# Mutating a helical minibinder against an Rrf2 family regulator

Target, an Rrf2 family transcriptional regulator from Spirochaetota: MRITTKGRYALKAILFLAKYHDGSPISIKEISSAEHISPEFLEQLFFKLKKAQIISSVRGPGGGFSLSKDLNTISVKDVFDAVGEGLDLTPCTSCDDDTPACVNQEECLSYDVWKAAADQIQGFFGTLSLKNILDGNVRNFFDPEKELN

Starting minibinder, 63 residues: SREEIIEEMYEVAEEIIDFFFDVLSDTNDDDDFADFFDDVKKYIKDLFDNIFEILNKIFKKNS

The site was largely hydrophobic. Binder helix 1 ran from target W114 past I121 and F125 to L11 and the basic R8 and K12, while helix 2 lay along target V138, F124, Q120 and V113. All structures and binding effects here were computed, not measured. Mutations name binder residues, and each mutant was compared with the parent, the best design at that point.

## D26->F/I58->M

Predicted affinity was essentially unchanged. Binder D26 had sat near the like-charged target E35, whereas F26 lay against target L15, Y20 and E35. Binder residue 58 shifted from target L109 to V113. Any benefit from removing the repulsion was apparently small or offset.

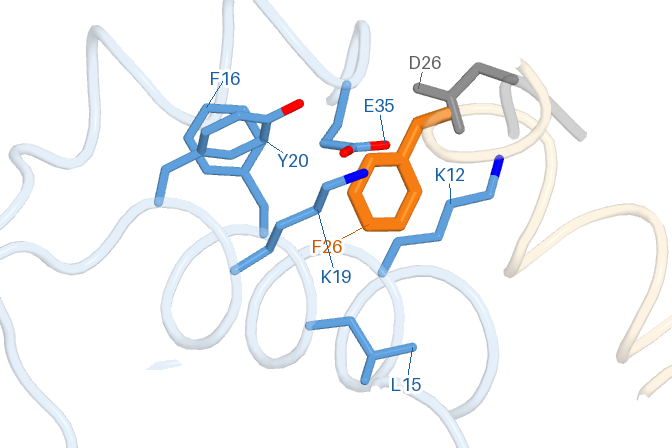
D26->F with target K12, L15, F16, K19, Y20 and E35, showing the old side chain in gray, the new in orange and target residues in blue. Dashes in these pictures mark polar contacts in a single prediction; the text goes by what most predictions agree on, which may be fewer bonds.

## Y43->E

This mutant was predicted to bind better and became the parent. The tyrosine had touched target F124, F141 and F142; the glutamate kept F124 and reached V138. Elsewhere, binder T27 gained target I133, while binder E15 lost its salt bridge to target R8 and moved its hydrogen bond from the backbone of target I3 to that of R2. The ring seemed dispensable, though no single contact explained the gain.

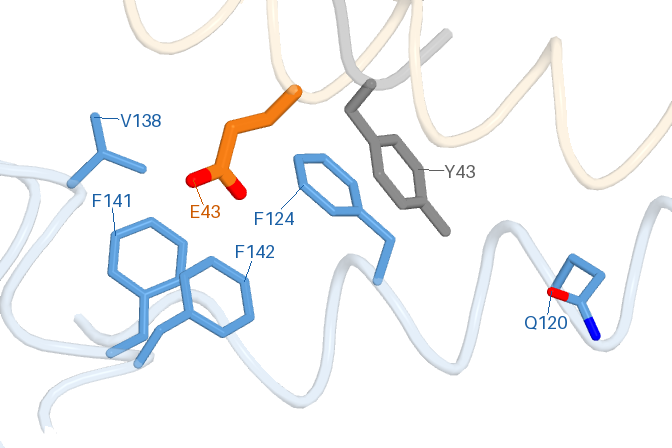
Y43->E with target Q120, F124, V138, F141 and F142.

## D26->N

The predicted effect was neutral, so the parent stayed. Asparagine kept the contact with target K12 and replaced the repulsion from target E35 with a hydrogen bond, suggesting that the neighboring acids had cost little.

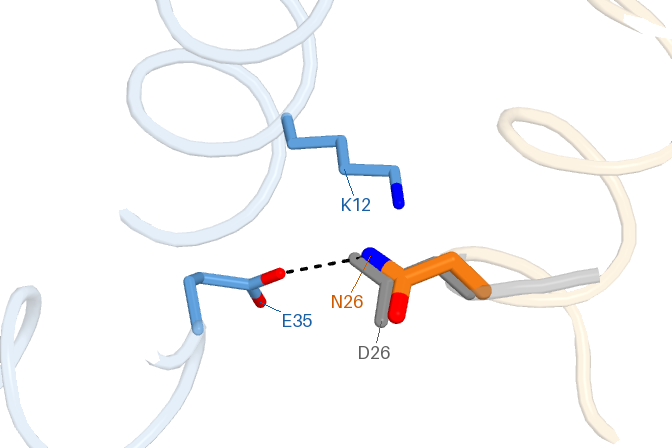
D26->N beside target K12 and E35.

## T27->V

The mutant came out level in the prediction and was not kept. Exchanging a hydroxyl for a methyl moved the side-chain contact from target I133 to L15 and L134, apparently an even trade. The binder backbone still hydrogen-bonded to target K19.

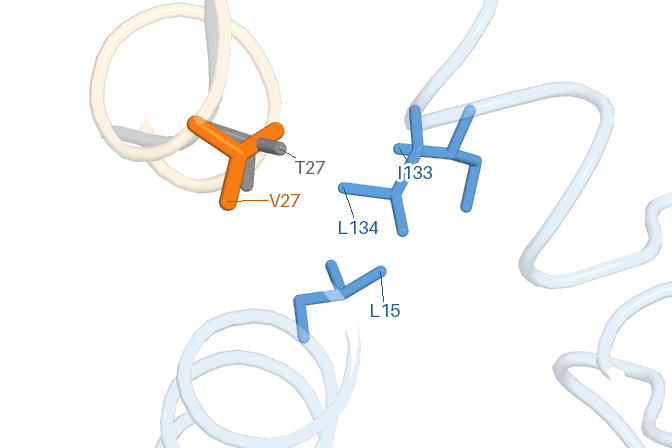
T27->V among target L15, I133 and L134.

## F20->N/I54->F

Predicted affinity decreased sharply, and the binder could not be placed reliably. Binder F20 had nestled against target F124, F125 and L128, and binder I54 against target Q120. A small polar amide would suit the hydrophobic cluster poorly, although the added bulk at 54 may also have contributed.

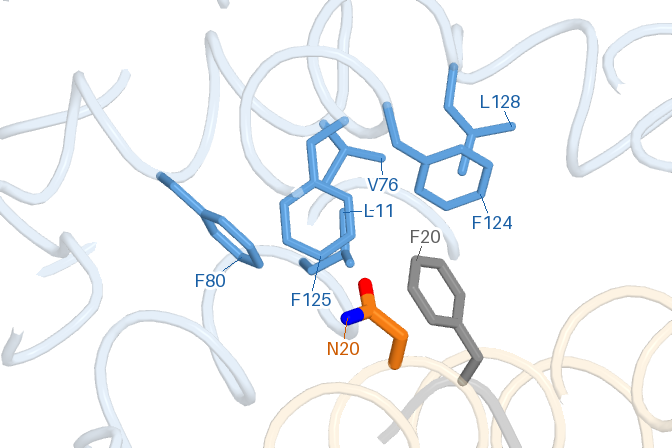
F20->N with target L11, V76, F80, F124, F125 and L128.

## F59->Y

This mutation was expected to enhance affinity and was carried forward. Both rings rested on target L109 and V113. Binder I5 gained target W114, and binder V12 lost target R2. The new hydroxyl had no evident partner in this model, leaving the gain largely unexplained.

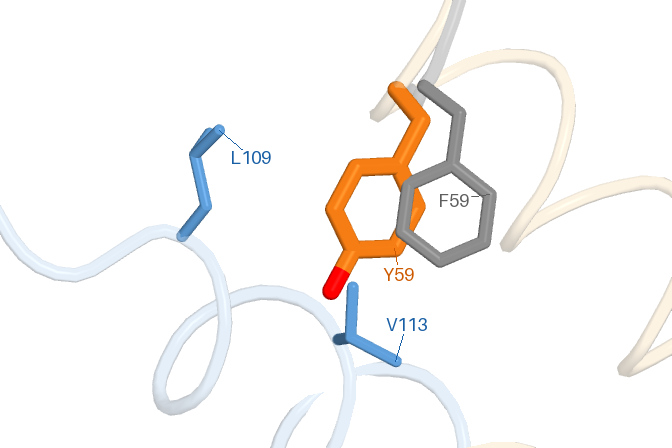
F59->Y against target L109 and V113.

## N50->K

Predicted affinity held steady, and the parent was retained. Binder N50 had hydrogen-bonded to target Q120, which the lysine only grazed, while binder T27 picked up target L134. That hydrogen bond therefore appeared nonessential.

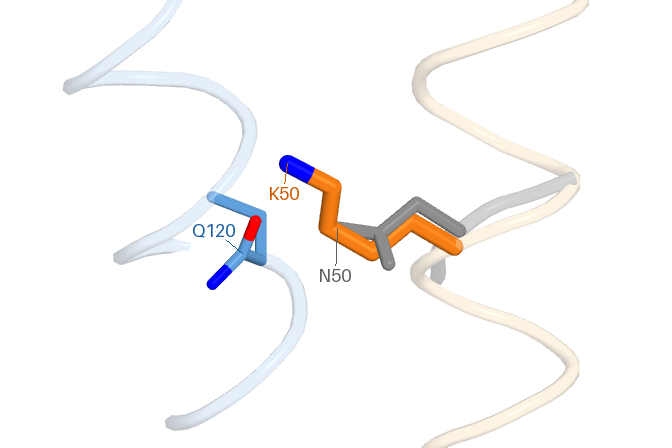
N50->K beside target Q120.

## R2->Q/V23->I/T27->V

The triple mutant came out ahead in the prediction and became the parent. Binder residue 2 had no lasting target contact in either form. The larger I23 kept target L11 and added K12, while binder V27 exchanged target I133 for L15. T27->V alone had been neutral in an earlier parent, so the gain probably involved the other mutations or the combination.

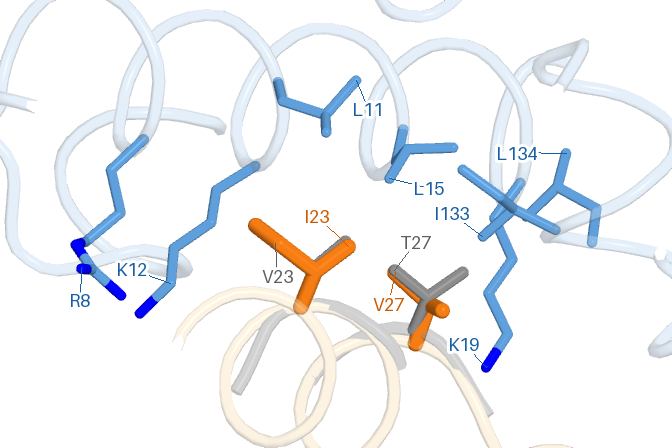
V23->I and T27->V with target R8, L11, K12, L15, K19, I133 and L134.

## F36->W/D46->S

The predicted effect was negative. Binder F36 had contacted target N132, I133, G136, N137 and V138, but tryptophan reached only D135 and G136, perhaps because its larger ring fitted poorly. Binder V40 gained target V138, and binder V12 lost target M1. Neither D46 nor S46 engaged the target steadily, though that mutation could not be excluded as a cause.

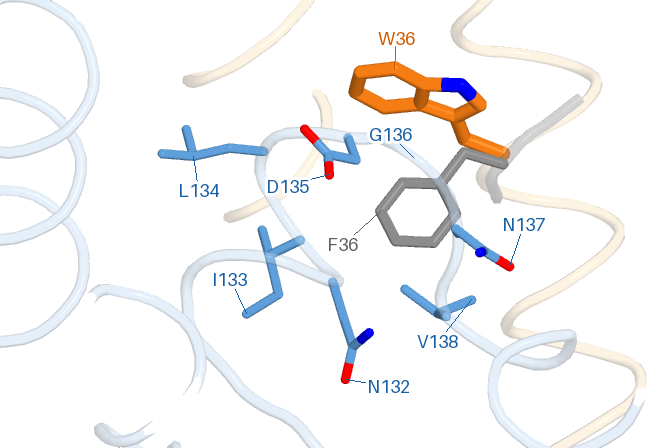
F36->W along target N132 through V138.

## M9->V/D18->Y/F48->I

This mutant was predicted to bind much worse. Binder M9 had reached target W114 and A117, whereas valine only brushed W114. Binder residue 18 lost its marginal contact with target R8, and residue 48 lost target I121. The contacts of binder I5 with target S110, V12 with target W114 and N50 with target Q120 also disappeared. Smaller side chains plausibly loosened the hydrophobic packing, but no mutation was isolated.

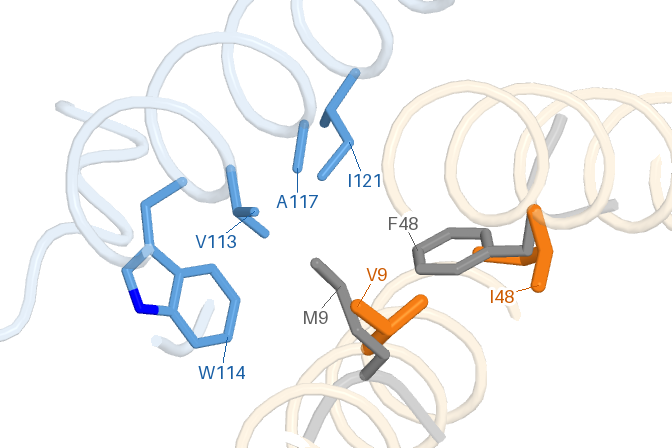
M9->V and F48->I with target V113, W114, A117 and I121.

## I5->S/F36->W

Predicted affinity decreased. Binder I5 had covered target S110 and W114, while the small polar serine merely skimmed target V113. Binder W36 kept only target G136 from the phenylalanine's contacts. Either loss could have mattered, and a new contact between binder I58 and target L109 did not compensate.

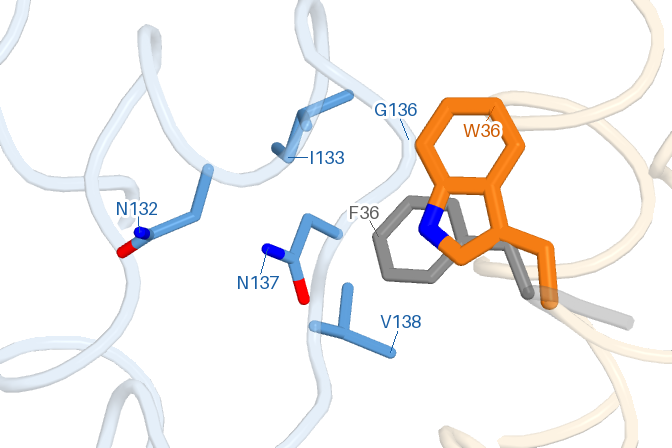
F36->W with target N132, I133, G136, N137 and V138.

## N50->W/I58->S

The pair came out far behind in the prediction. Binder W50 leaned on target Q120 in place of the hydrogen bond. Binder I58 had contacted target D112 and V113, but serine scarcely reached V113. Binder D26, L47 and I51 also lost target K12, F124 and Q120, respectively, suggesting a disturbance well beyond the mutated sites.

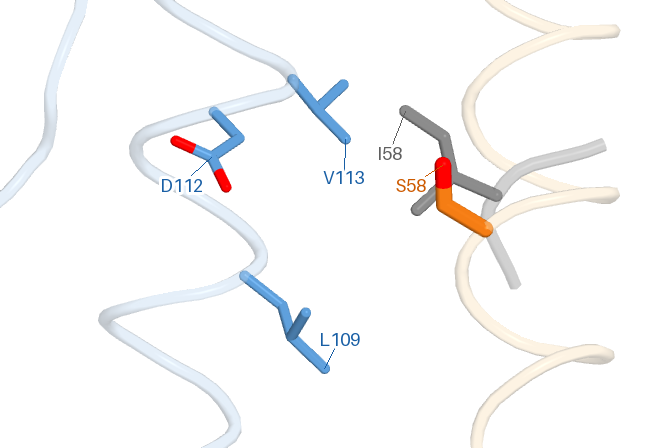
I58->S with target L109, D112 and V113.

## F36->P/L55->Q

Predicted affinity increased, and both mutations were kept. Binder P36 touched only target G136, while Q55 retained leucine's contact with target V113. Binder V40 gained target V138, and binder E43 hydrogen-bonded to the backbone of target N140. Proline, often tolerated near the start of a helix, may have let helix 2 settle against this loop, but its effect was not separated from that of Q55.

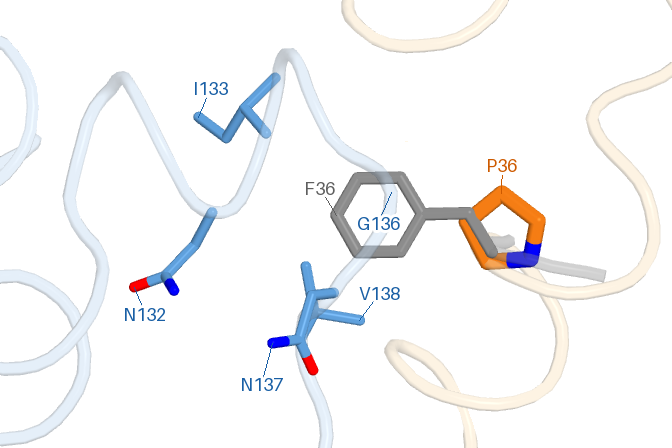
F36->P with target N132, I133, G136, N137 and V138.

## N50->F

This mutation was expected to reduce affinity greatly, and no dependable binding arrangement emerged. Phenylalanine could not reproduce the hydrogen bond to target Q120, but lysine had lost it without penalty. Aromatic bulk was the likelier problem, consistent with the mutant containing W50.

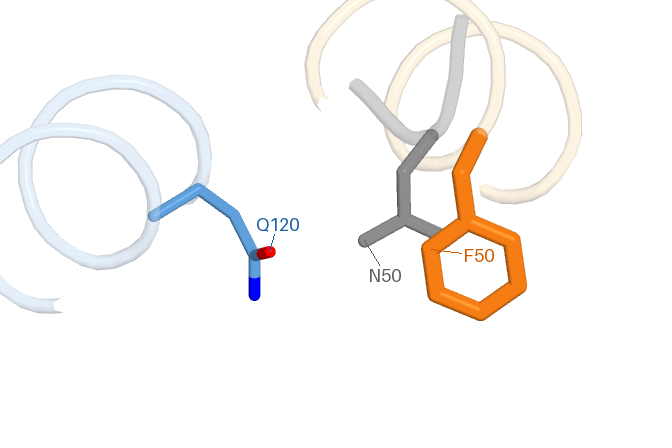
N50->F laid onto the parent's pose beside target Q120.

## S1->K

The predicted effect was strongly negative. The backbone of binder S1 had hydrogen-bonded to target E106; lysine touched that glutamate without the bond or a salt bridge. Serine may also have capped helix 1, but the contacts did not explain so large a drop.

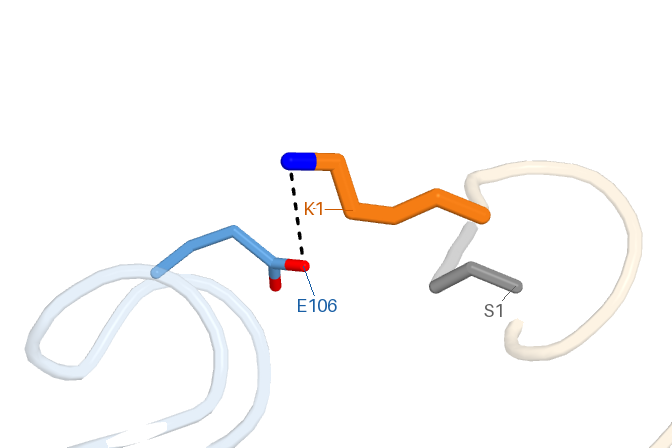
S1->K beside target E106.

## D46->K/E53->R

This mutant was predicted to bind better and became the parent. Neither acid had made steady target contact, nor did R53, but binder K46 hydrogen-bonded to the backbone of target F142. Binder V12 gained target L89, and binder E15 gained target M1 and a salt bridge to target R8. Binder V40 and F48 lost target V138 and I121, respectively. Lysine's reach to the loop offered one explanation, and the binder's reduced negative charge another.

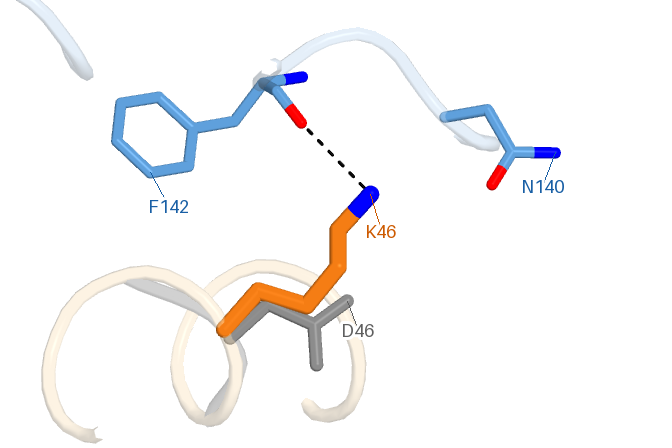
D46->K with target N140 and F142.

## I16->F

Predicted affinity decreased steeply. Phenylalanine contacted target M1, I121 and F125, just as isoleucine had. Although binder V40 regained target V138, binder V12 lost target L89, and binder E15 lost target M1 and its hydrogen bond to the target I3 backbone. The larger ring seemed to push its neighbors away from the target.

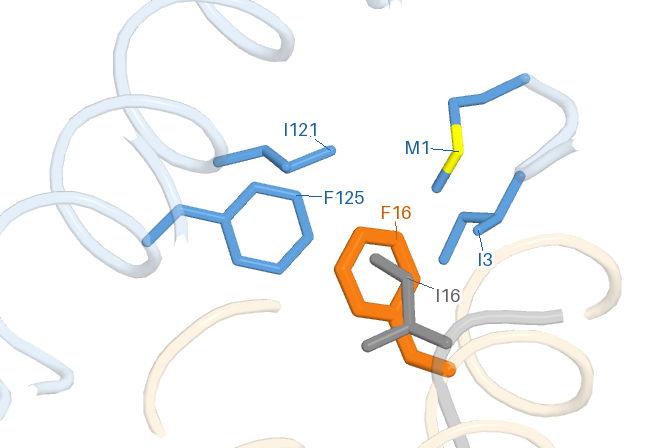
I16->F among target M1, I3, I121 and F125.

## I16->T

The mutant came out far behind in the prediction, with its placement on the target uncertain. Threonine is branched like isoleucine but smaller and polar, so it probably underfilled the hydrophobic space between target M1, I121 and F125. Together with I16->F, this suggested that both size and hydrophobicity mattered.

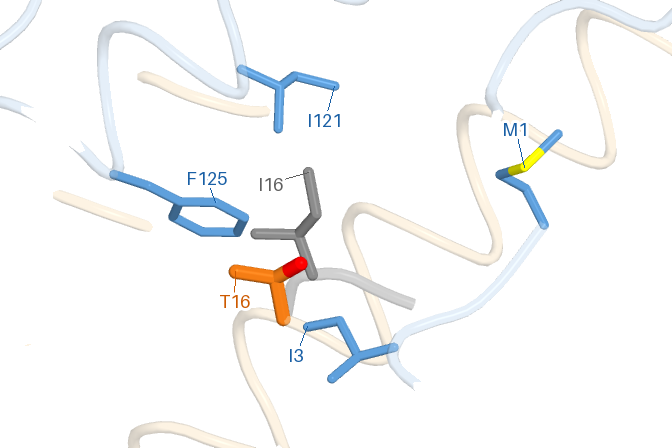
I16->T among target M1, I3, I121 and F125.

## S25->V/P36->I

This pair was predicted to bind far worse and yielded no reliable complex. Binder S25 had lacked steady target contact, and P36 had touched only target G136. Those sparse contacts did not explain the loss; either mutation might have altered the binder's own shape.

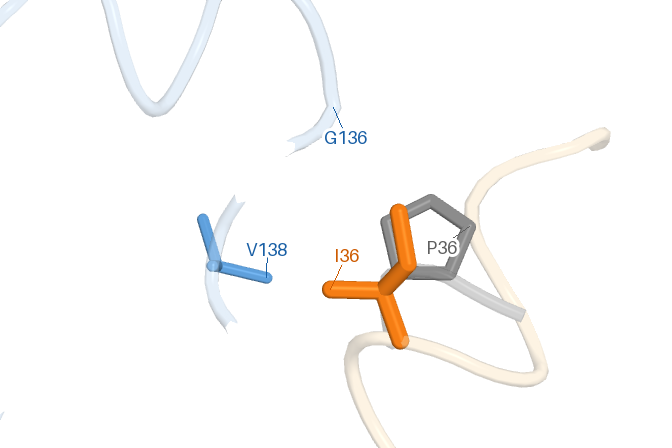
P36->I laid onto the parent's pose near target G136 and V138.

## The final design

The best design carried R2->Q/V23->I/T27->V/F36->P/Y43->E/D46->K/E53->R/L55->Q/F59->Y and was predicted to bind far better than the start, with a confidently modelled interface.

Final sequence: SQEEIIEEMYEVAEEIIDFFFDILSDVNDDDDFADPFDDVKKEIKKLFDNIFRIQNKIYKKNS

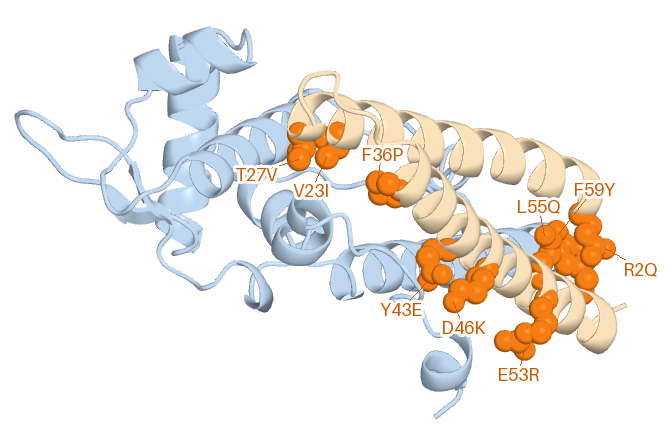
The final complex, with the target pale blue, the binder pale orange and side chains that differ from the start as orange spheres.

## What this target wants from a binder

The predictions favored a closely fitted hydrophobic face on helix 1: binder I5 and M9 at target W114, I16 between target M1, I121 and F125, and aromatic F19 and F20 around target F125. Isoleucine at 16 had the clearest support. Positions 5, 9 and 20 were changed only alongside others, and F19 was never varied. On helix 2, binder L47, I51, I58 and Y59 continued the packing along the target helix from F124 to L109.

Polar residues were favored at the edges. In the final model, binder E43 and K46 hydrogen-bonded to the target backbone within N140 to F142, next to a compact binder P36 at target G136. Acidic binder E15 and D22 met the target's R8 and K12 patch, while the binder's Y59 and S1 backbone hydrogen-bonded to target E106.

The predictions argued against a bulkier or polar residue at binder position 16, an aromatic at 50 and lysine at 1. With less certainty, they disfavored tryptophan or isoleucine at 36 and smaller side chains at 5, 9, 20, 48 and 58. Removing the charge at binder D26 brought no predicted gain.